Learning what a DUF4304 domain-containing protein wants from a small binder

The target is a DUF4304 domain-containing protein from Pseudomonadota, and the sequence shown may be one domain of it.

Target sequence: MAKQNEHGKLIAAAAKAALAPLGFRRVGQSRTWISDERYWAIWIEFQPSAWSKGSYLNVRPSWLWLRYGGNDDHPRPADFIPFENTEQFTPLIKDMAAIAAQTAVAMRDRFRTLEDVHRFFSERVSQDGFPVYRAAITAGLVGDLKAARPLFERMENIDMANWGPWILKLKTECAELAALLDDPVRYKAAILETITDRREKIRLPPDPQCLESTGSTVVG

Starting binder sequence: MKVIEIDEDSDKKLAKQLKRLIEEYANKPHLNIFQVDDELYAVDSIGKIRVKLDSKSKTIIVRGISDKEKKPLEKDLKRLLPGYKVIVR

Here is the predicted structure of the unmutated complex.
């Protein structure tokens, strides 16, 4: 593997100083940090360039109740900083890590409840595929059946000929969840199973009550 | 047909390299990657960026990249995938 170089050590140190106090943990020895938000997570990556030393910054939500496509996009909060030398890079990577921390705090404030996320998704359903998939499932989870049923119908009506075969996974899961819309206890149980599987995969501790305590507005 | 989502824990090195490369050119960089038999599909969270890689025909098609990034991405993809037909739209 490529050697750990001086700028990688500077990145790790700046990230730890800014992010560990907010409850972030480093994923292995990678440039990625994760915060456990129970039914969701925040990923922070100090992304390398394919061509030059330095760092991009990515701060992304991960919606753990979505079996597919739960790792979401977010605009980059900072410009790429090239590594030229330790003196040049140290203050820049420290500033970038501070921006990462600020962005994460803002994201926590933005998405305090599942209802906040439901509103966010329901406003962004112009495109079929993941936008409708995540909006349908989330509407069902918060009990907004007037929103959920048309969105599940849109998922059912997606023409596979216009998409790659991967979309069958989304359609199949949606068909299963749509069948549970009149049984909110079973719907919630299916969603909790997804969260549990995804938490285990990313090595977060089990949290079987994540939909019943803080940060949840699920009505079941 | 098997559809497998590829994540950071996967040992699929090429899929992860491809994801990283295209995400560097993308304005909102996260691609969801699915393997279906001998094909890889990647799509962003809103379906704007779409990638299909077919190893049997040695073809990669990328859609939704901004005009100014198309040529640089095409060059990098040819470097990553020697012998492939590269289409960037």
């Amino acid at each position: 593997m490529a050697k750990q170089n001086e700028h990688g050590k500077l990145i790790a140190a700046a990230a730890k100083a800014a992010l560990a106090p907010l409850g972030f943990r480093r994923v292995g020895q990678s440039r990625t940090w994760i915060s456990d938000e129970r039914y969701w997570a925040i990923w922070i990556e100090f992304q390398p360039s394919a061509w030059s030393k330095g760092s991009y910054l990515n701060v992304r939500p991960s919606w753990l109740w979505l079996r597919y496509g739960g790792n979401d996009d977010h605009p980059r909060p900072a410009d790429f900083i090239p590594f030229e030398n330790t003196e040049q890079f140290t203050p820049l990577i420290k500033d970038m890590a501070a921006i990462a921390a600020q962005t994460a705090v803002a994201m926590r404030d933005r998405f305090r409840t599942l209802e906040d996320v439901h509103r966010f998704f329901s406003e962004r359903v112009s495109q079929d595929g993941f936008p409708v998939y995540r909006a349908a499932i989330t509407a069902g989870l918060v009990g907004d059946l007037k929103a959920a049923r048309p969105l599940f119908e849109r998922m059912e009506n997606i023409d596979m000929a216009n998409w790659g075969p991967w979309i069958l996974k989304l359609k199949t899961e949606c068909a299963e969840l749509a069948a549970l819309l009149d049984d909110p206890v079973r719907y919630k149980a299916a969603i909790l199973e997804t969260i549990t599987d995804r938490r285990e995969k990313i090595r977060l501790p089990p949290d079987p009550q994540c939909l019943e305590s803080t940060g949840s507005t699920v009505v079941g | 047909m098997k559809v497998i989502e590829i994540d950071e824990d996967s040992d699929k090195k090429l899929a992860k390299q491809l994801k990283r490369l295209i995400e560097e050119y993308a304005n909102k960089p996260h691609l969801n990657i699915f393997q279906v038999d001998d094909e890889l599909y990647a799509v962003d969270s809103i379906g704007k960026i779409r990638v299909k890689l077919d190893s049997k025909s040695k073809t990669i098609i990328v859609r939704g990249i901004s005009d100014k990034e198309k040529k640089p991405l095409e060059k990098d993809l040819k470097r990553l995938l020697p012998g492939y037909k590269v289409i960037v739209r």

Every structure and every verdict on binding here is computed from predicted models; nothing was measured at the bench.

How does a variant with E23->F and S45->N bind the target compared with the working design, which for now is the starting binder? E23, in the binder's first helix, uses its backbone to hydrogen-bond the target's R76. S45, in a loop, hydrogen-bonds the target's D72 and D73 with its side chain and D73 again with its backbone. The prediction is that the variant binds more weakly, so the working design stays as it is. F23 now lies against the target's Q47, N58 and R76, while N45 keeps a bond to D72 and gains one to the backbone of N71 but loses D73. That loss may matter, though the two mutations can't be separated.

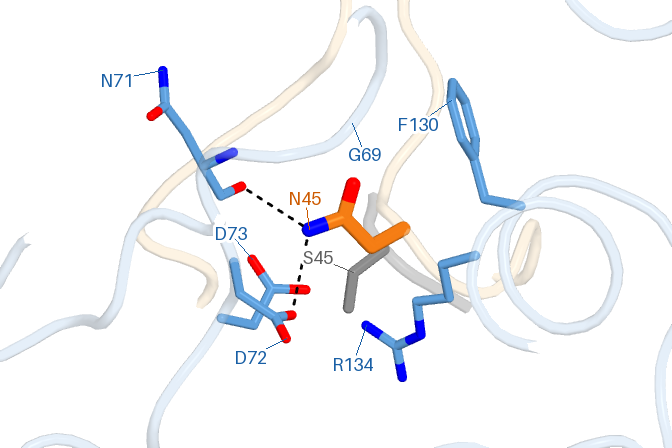
S45->N in close-up, with the old side chain in gray, the new one in orange and target residues including N71, D72 and D73 in blue. Only one of the repeated predictions is pictured each time, with dashes for its possible hydrogen bonds; the text goes by what most predictions agree on, which may be fewer bonds.

Y41->T with S45->K: keep or toss, binding-wise? Y41, on the binder's third strand, rests against the target's G164, P165 and W166, and S45 holds the D72 and D73 bonds just described. Toss, says the prediction; binding worsens by a wide margin, and both mutations are dropped. The model finds no reliable placement for this binder, so there are no new contacts to read. Threonine is smaller than tyrosine and has no aromatic ring, which may cost the contact with P165 and W166. A lysine near two aspartates looks reasonable on charge alone, and the contacts don't explain why it fails to rescue the pair.

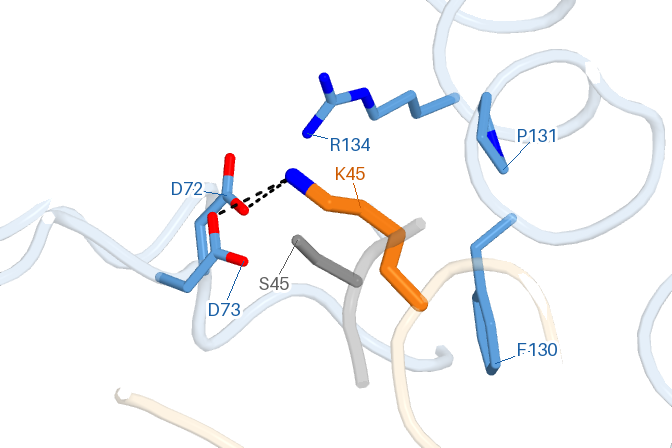
S45->K in close-up, near the target's D72, D73, F130, P131 and R134.

I hope you don't mind my asking, but do D9->Q and F34->K reduce how well the binder holds onto the target? D9 is a loop residue with no lasting contact, while F34, on the second strand, nestles among the target's Y68, F130 and W166. Yes, the predicted hold is much reduced, and the working design is unchanged. Again the model can't place the binder reliably. A likely reason is that lysine puts a charge where a nonpolar ring sat among aromatic residues, although D9->Q came along with it.

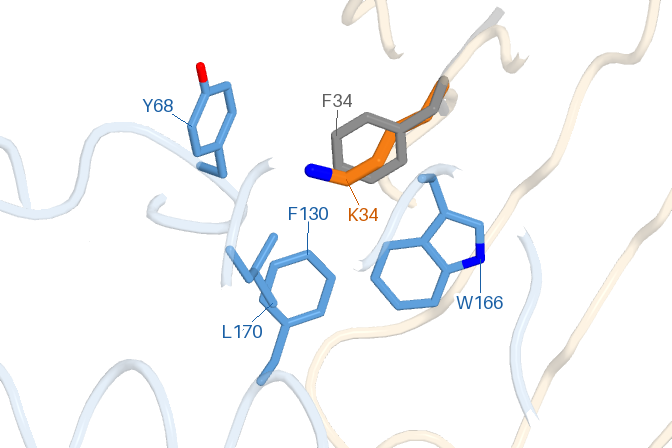
F34->K laid onto the earlier design's pose, with the target's Y68, F130, W166 and L170.

How would you classify the variant with N27->K and F34->W: affinity-enhancing, affinity-reducing or neutral? N27, in a loop after the first helix, only grazes the target's R76, and F34 sits in the aromatic pocket just described. Neutral, by prediction, so neither mutation is carried forward. W34 keeps Y68, F130 and W166 and also reaches the target's K169 and L170, while K27 forms a backbone-to-backbone hydrogen bond with R76. Tryptophan is also aromatic and largely nonpolar, which probably explains why the site accepts it; the extra contacts bring no predicted gain.

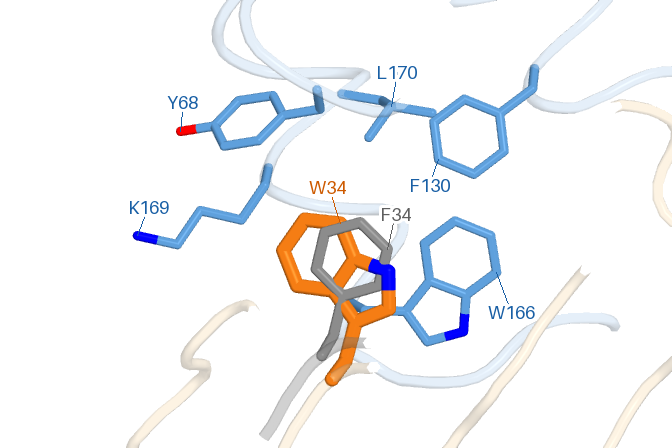
F34->W in close-up, among the target's Y68, F130, W166, K169 and L170.

How does a variant with E23->Q and N27->S compare with the working design? E23 still offers its backbone to the target's R76, and N27 still only grazes that residue. It is predicted to bind more weakly, and the working design stands. Q23 keeps the backbone bond and S27 still brushes R76, so the local contacts hardly change. Glutamine does remove a negative charge close to the positive R76, which may be part of the cost. One of the S45 bonds to D73 also disappears from the model.

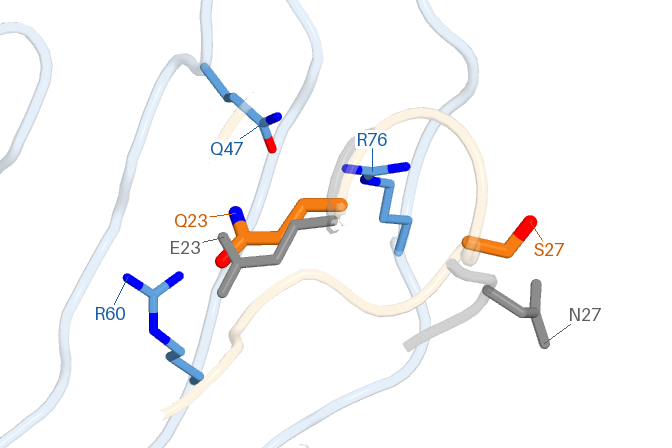
E23->Q and N27->S in close-up, with the target's Q47, R60 and R76.

V3->L with R50->P: keep or toss? V3, on the first strand, lies against the target's W166 and K169; R50, on the fourth strand, lies against W163. Toss; binding is predicted to worsen, and neither mutation is kept. L3 holds the same two residues as before, as might be expected of one nonpolar side chain replacing another. P50 touches nothing steadily, so the lost W163 contact is a plausible cause. Some new contacts do appear elsewhere, including I46 against the target's Q127, without making up the difference.

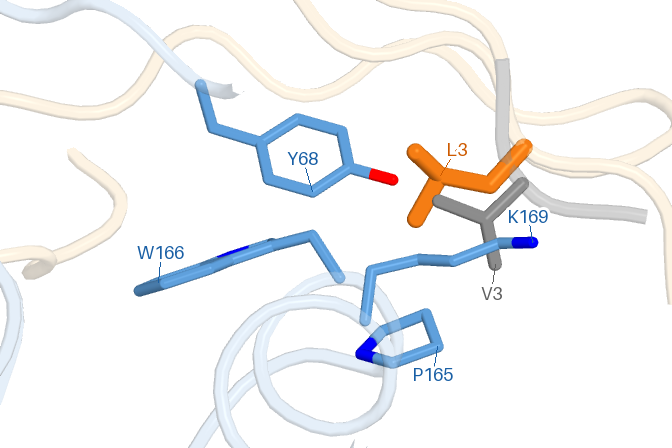
V3->L in close-up, with the target's Y68, P165, W166 and K169.

Might I ask whether R20->Q and E24->I loosen the binder's hold? Both sit on the first helix. R20 merely brushes the target's Q47, but E24 is busy: its side chain hydrogen-bonds S49, Y56 and the backbone of A50, and also lies against S49 and Y56. Yes, the hold is predicted to loosen greatly, and the working design keeps both original residues. No dependable placement emerges. Isoleucine's side chain can't form hydrogen bonds, so losing E24's network is the likelier explanation, though R20->Q isn't ruled out.

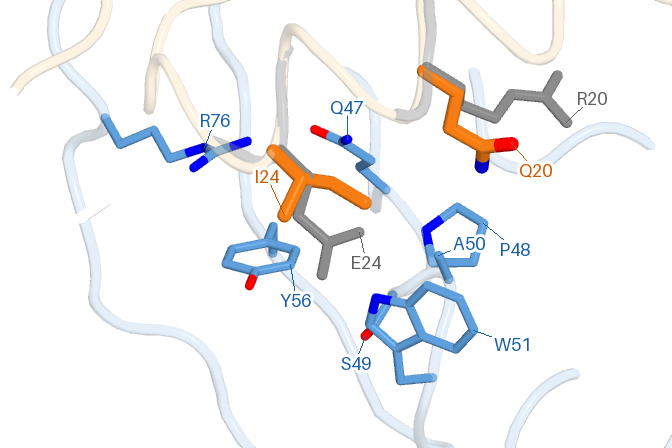
E24->I and R20->Q laid onto the earlier design's pose, with target residues including S49, A50, W51 and Y56.

Now classify D7->E with F34->L. D7, in a loop, forms a salt bridge with the target's K201, and F34 still occupies its place beside Y68, F130 and W166. Affinity-enhancing, the prediction says, so E7 and L34 both join the working design. The binder shifts on the target. L34 touches Y68, W166 and K169, E7 has no steady contact in this model, and M1 and V3 lose theirs. On the other side, E24 and Y25 now lie against the target's W51, which may help offset those losses. Leucine keeps position 34 nonpolar, but the gain can't be assigned to either mutation alone.

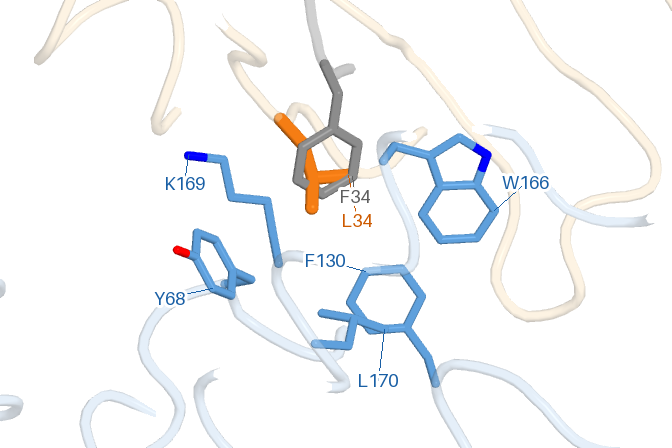
F34->L in close-up, with the target's Y68, F130, W166, K169 and L170.

Compared with this updated design, how does a variant with N32->R and S66->K bind? N32, on the second strand, has been lying against the target's F130, while S66 is in a loop away from any steady contact. It is predicted to bind more tightly, and R32 and K66 are carried forward. R32 keeps F130, touches G69, hydrogen-bonds the G69 backbone and forms a salt bridge with D72. Positive arginine meeting negative D72 is a reasonable explanation, especially as K66 touches nothing. The binder shifts again, however, and V3 gains contacts with Y68, so the credit isn't settled.

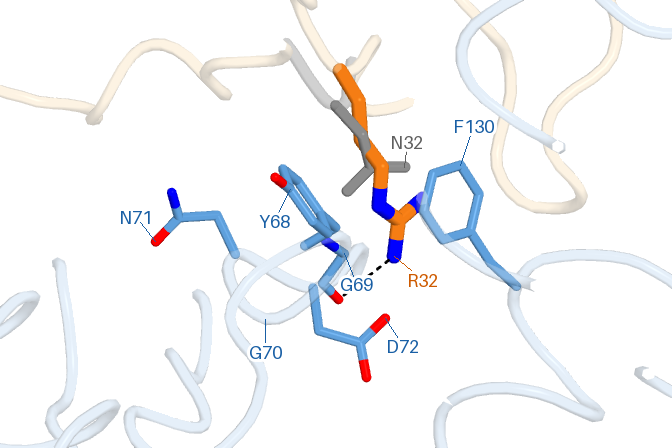
N32->R in close-up, with the target's Y68, G69, G70, N71, D72 and F130.

E5->S with E8->D: keep or toss? On the first strand, E5 lies against the target's Y68, and its side chain bonds the G69 backbone while its own backbone bonds K201. In the loop that follows, E8 touches W43 and forms a salt bridge with R60, despite sitting near the like-charged E45. Toss; binding is predicted to fall sharply, and both glutamates stay. Neither S5 nor D8 makes a steady contact, and the binder moves. Serine has no charge and both replacements are shorter, so lost reach is a fair inference, but the two losses can't be weighed separately.

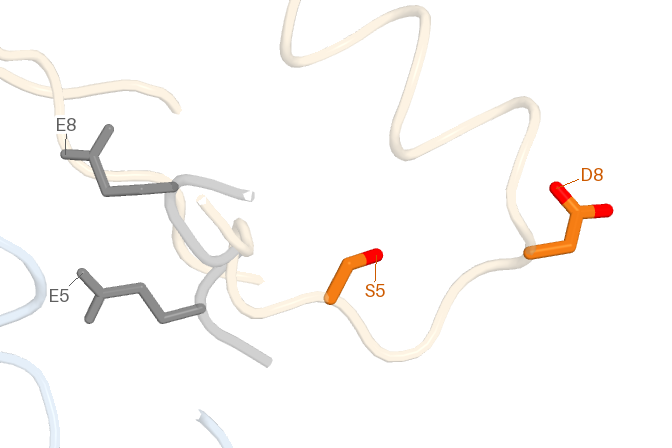
E5->S and E8->D, with the old binder laid onto the new pose and no target residue close enough to be drawn.

Does a variant with I6->L and H30->Y weaken the hold, if I may ask? I6, in a loop, just grazes the target's N71. H30, also in a loop, hydrogen-bonds R60 and the N71 backbone with its side chain, bonds D73 through its backbone, and lies against R60 and D73. No, the predicted hold is about the same, and the working design doesn't change. Y30 loses those hydrogen bonds but lies against R60, N71, D72 and D73, and this broader contact may compensate. R32's salt bridge with D72 also vanishes here, a hint that this one bond isn't indispensable.

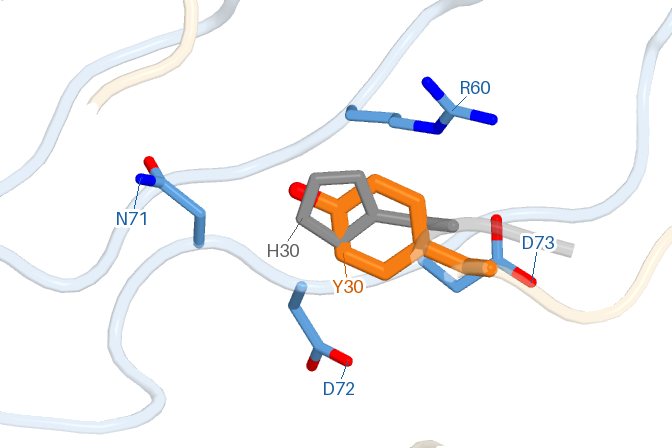
H30->Y, paired with I6->L, near the target's R60, N71, D72 and D73.

How would you classify H30->Y when its partner is A15->Y instead? A15 is on the first helix and has no steady contact with the target; H30 has the bonds just listed. Affinity-reducing, by prediction, so both mutations are set aside. Y30 lies against R60, N71 and D73, much as before, and Y15 touches nothing steadily. The contacts don't explain why this pairing does worse than the last.

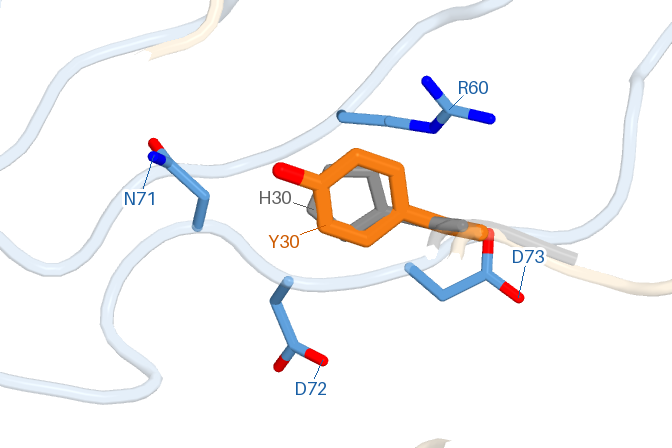
H30->Y, paired with A15->Y, near the target's R60, N71, D72 and D73.

How does E5->D with R32->K compare with the working design? E5 has its contacts with Y68, G69 and K201, and R32 has G69, F130 and the salt bridge with D72. The variant is predicted to bind far more weakly, and neither mutation is adopted. D5 only grazes K201. K32 still touches F130 and bonds the backbones of Y68 and G70, but its D72 salt bridge is gone. Aspartate keeps the charge of glutamate on a shorter side chain, so reduced reach at position 5 may contribute, alongside the change at 32.

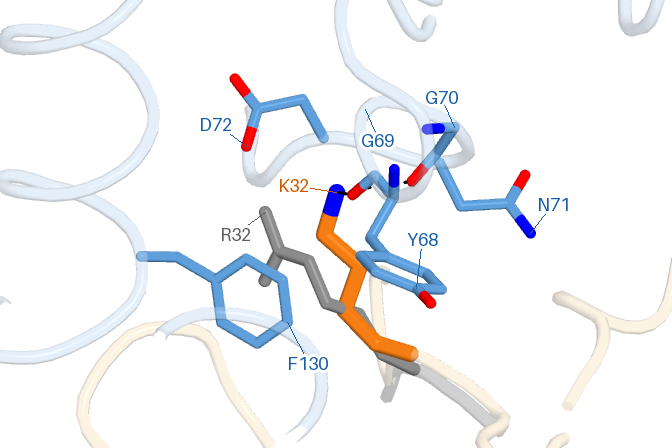
R32->K in close-up, with the target's Y68, G69, G70, N71, D72 and F130.

H30->Y with R32->N: keep or toss? H30 brings its bonds to R60, N71 and D73, and R32 its bond to G69 and salt bridge with D72. Toss, since binding is predicted to worsen; H30 and R32 remain. Y30 now touches only R60, while N32 bonds the G70 backbone and lies against F130. Asparagine is uncharged and can't form a salt bridge with D72, a likely part of the loss.

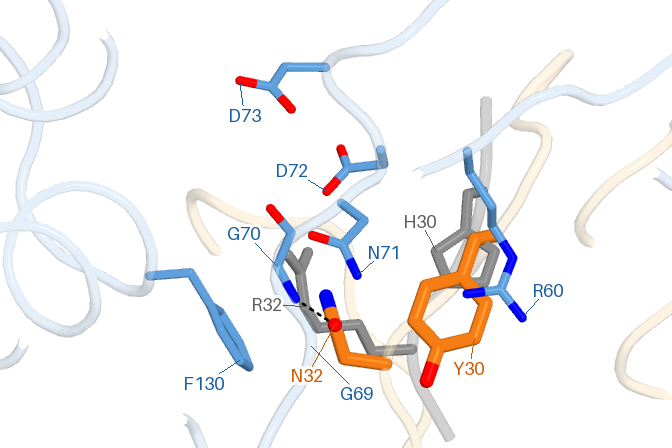
R32->N and H30->Y in close-up, with target residues including R60, G70, D72, D73 and F130.

Forgive one more question of this kind: do I6->S and R32->Q reduce the hold? I6 grazes N71, and R32 makes the contacts already described. Yes, the hold is predicted to weaken, and the working design stands. Q32 bonds the backbones of G69 and G70 and lies against Y68 and F130, yet has no charge to pair with D72. That missing charge is a plausible reason, though S6 also loses its slight contact and the binder shifts.

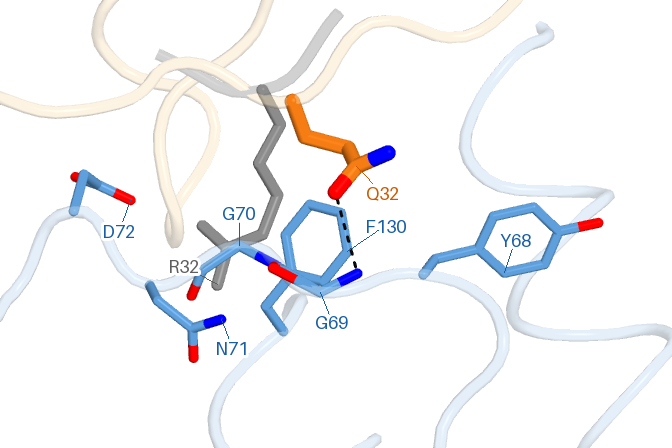
R32->Q in close-up, with the target's Y68, G69, G70, N71, D72 and F130.

The best design overall is therefore the one carrying D7->E, F34->L, N32->R and S66->K, predicted to bind far more tightly than the starting binder.

Final binder sequence: MKVIEIEEDSDKKLAKQLKRLIEEYANKPHLRILQVDDELYAVDSIGKIRVKLDSKSKTIIVRGIKDKEKKPLEKDLKRLLPGYKVIVR

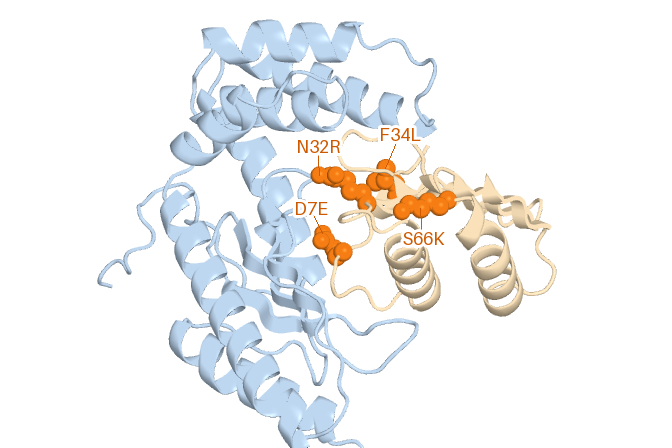
The whole final complex, with the target in pale blue, the binder in pale orange and the side chains that differ from the start as orange spheres.

What, then, does this target seem to want? Around its Y68, F130 and W166, the predictions favor a nonpolar side chain at binder position 34: leucine is in the best design, tryptophan is tolerated, and lysine appears in a variant that falls badly. Nearby, V3, V36, Y41 and V43 meet P165 or W166, so keeping this surface nonpolar looks sensible.

Position 32 favors arginine, which can touch F130 and pair with D72. Lysine, asparagine and glutamine all appear in weaker variants, always with a second mutation. At position 5, glutamate looks best, since both shorter replacements accompany large losses; E8, facing R60, is worth keeping too, though it was never tested alone. E24 suits the polar patch of S49, A50 and Y56, where an isoleucine is best avoided.

Near D72 and D73, serine at 45 is the safer choice, as asparagine and lysine both come with losses. Histidine at 30 is favored but not strictly required, because tyrosine holds its own in one pairing. E23 also looks worth keeping, for reasons the contacts only partly show. Since the mutations came in pairs, these are leanings to test one at a time, not settled rules.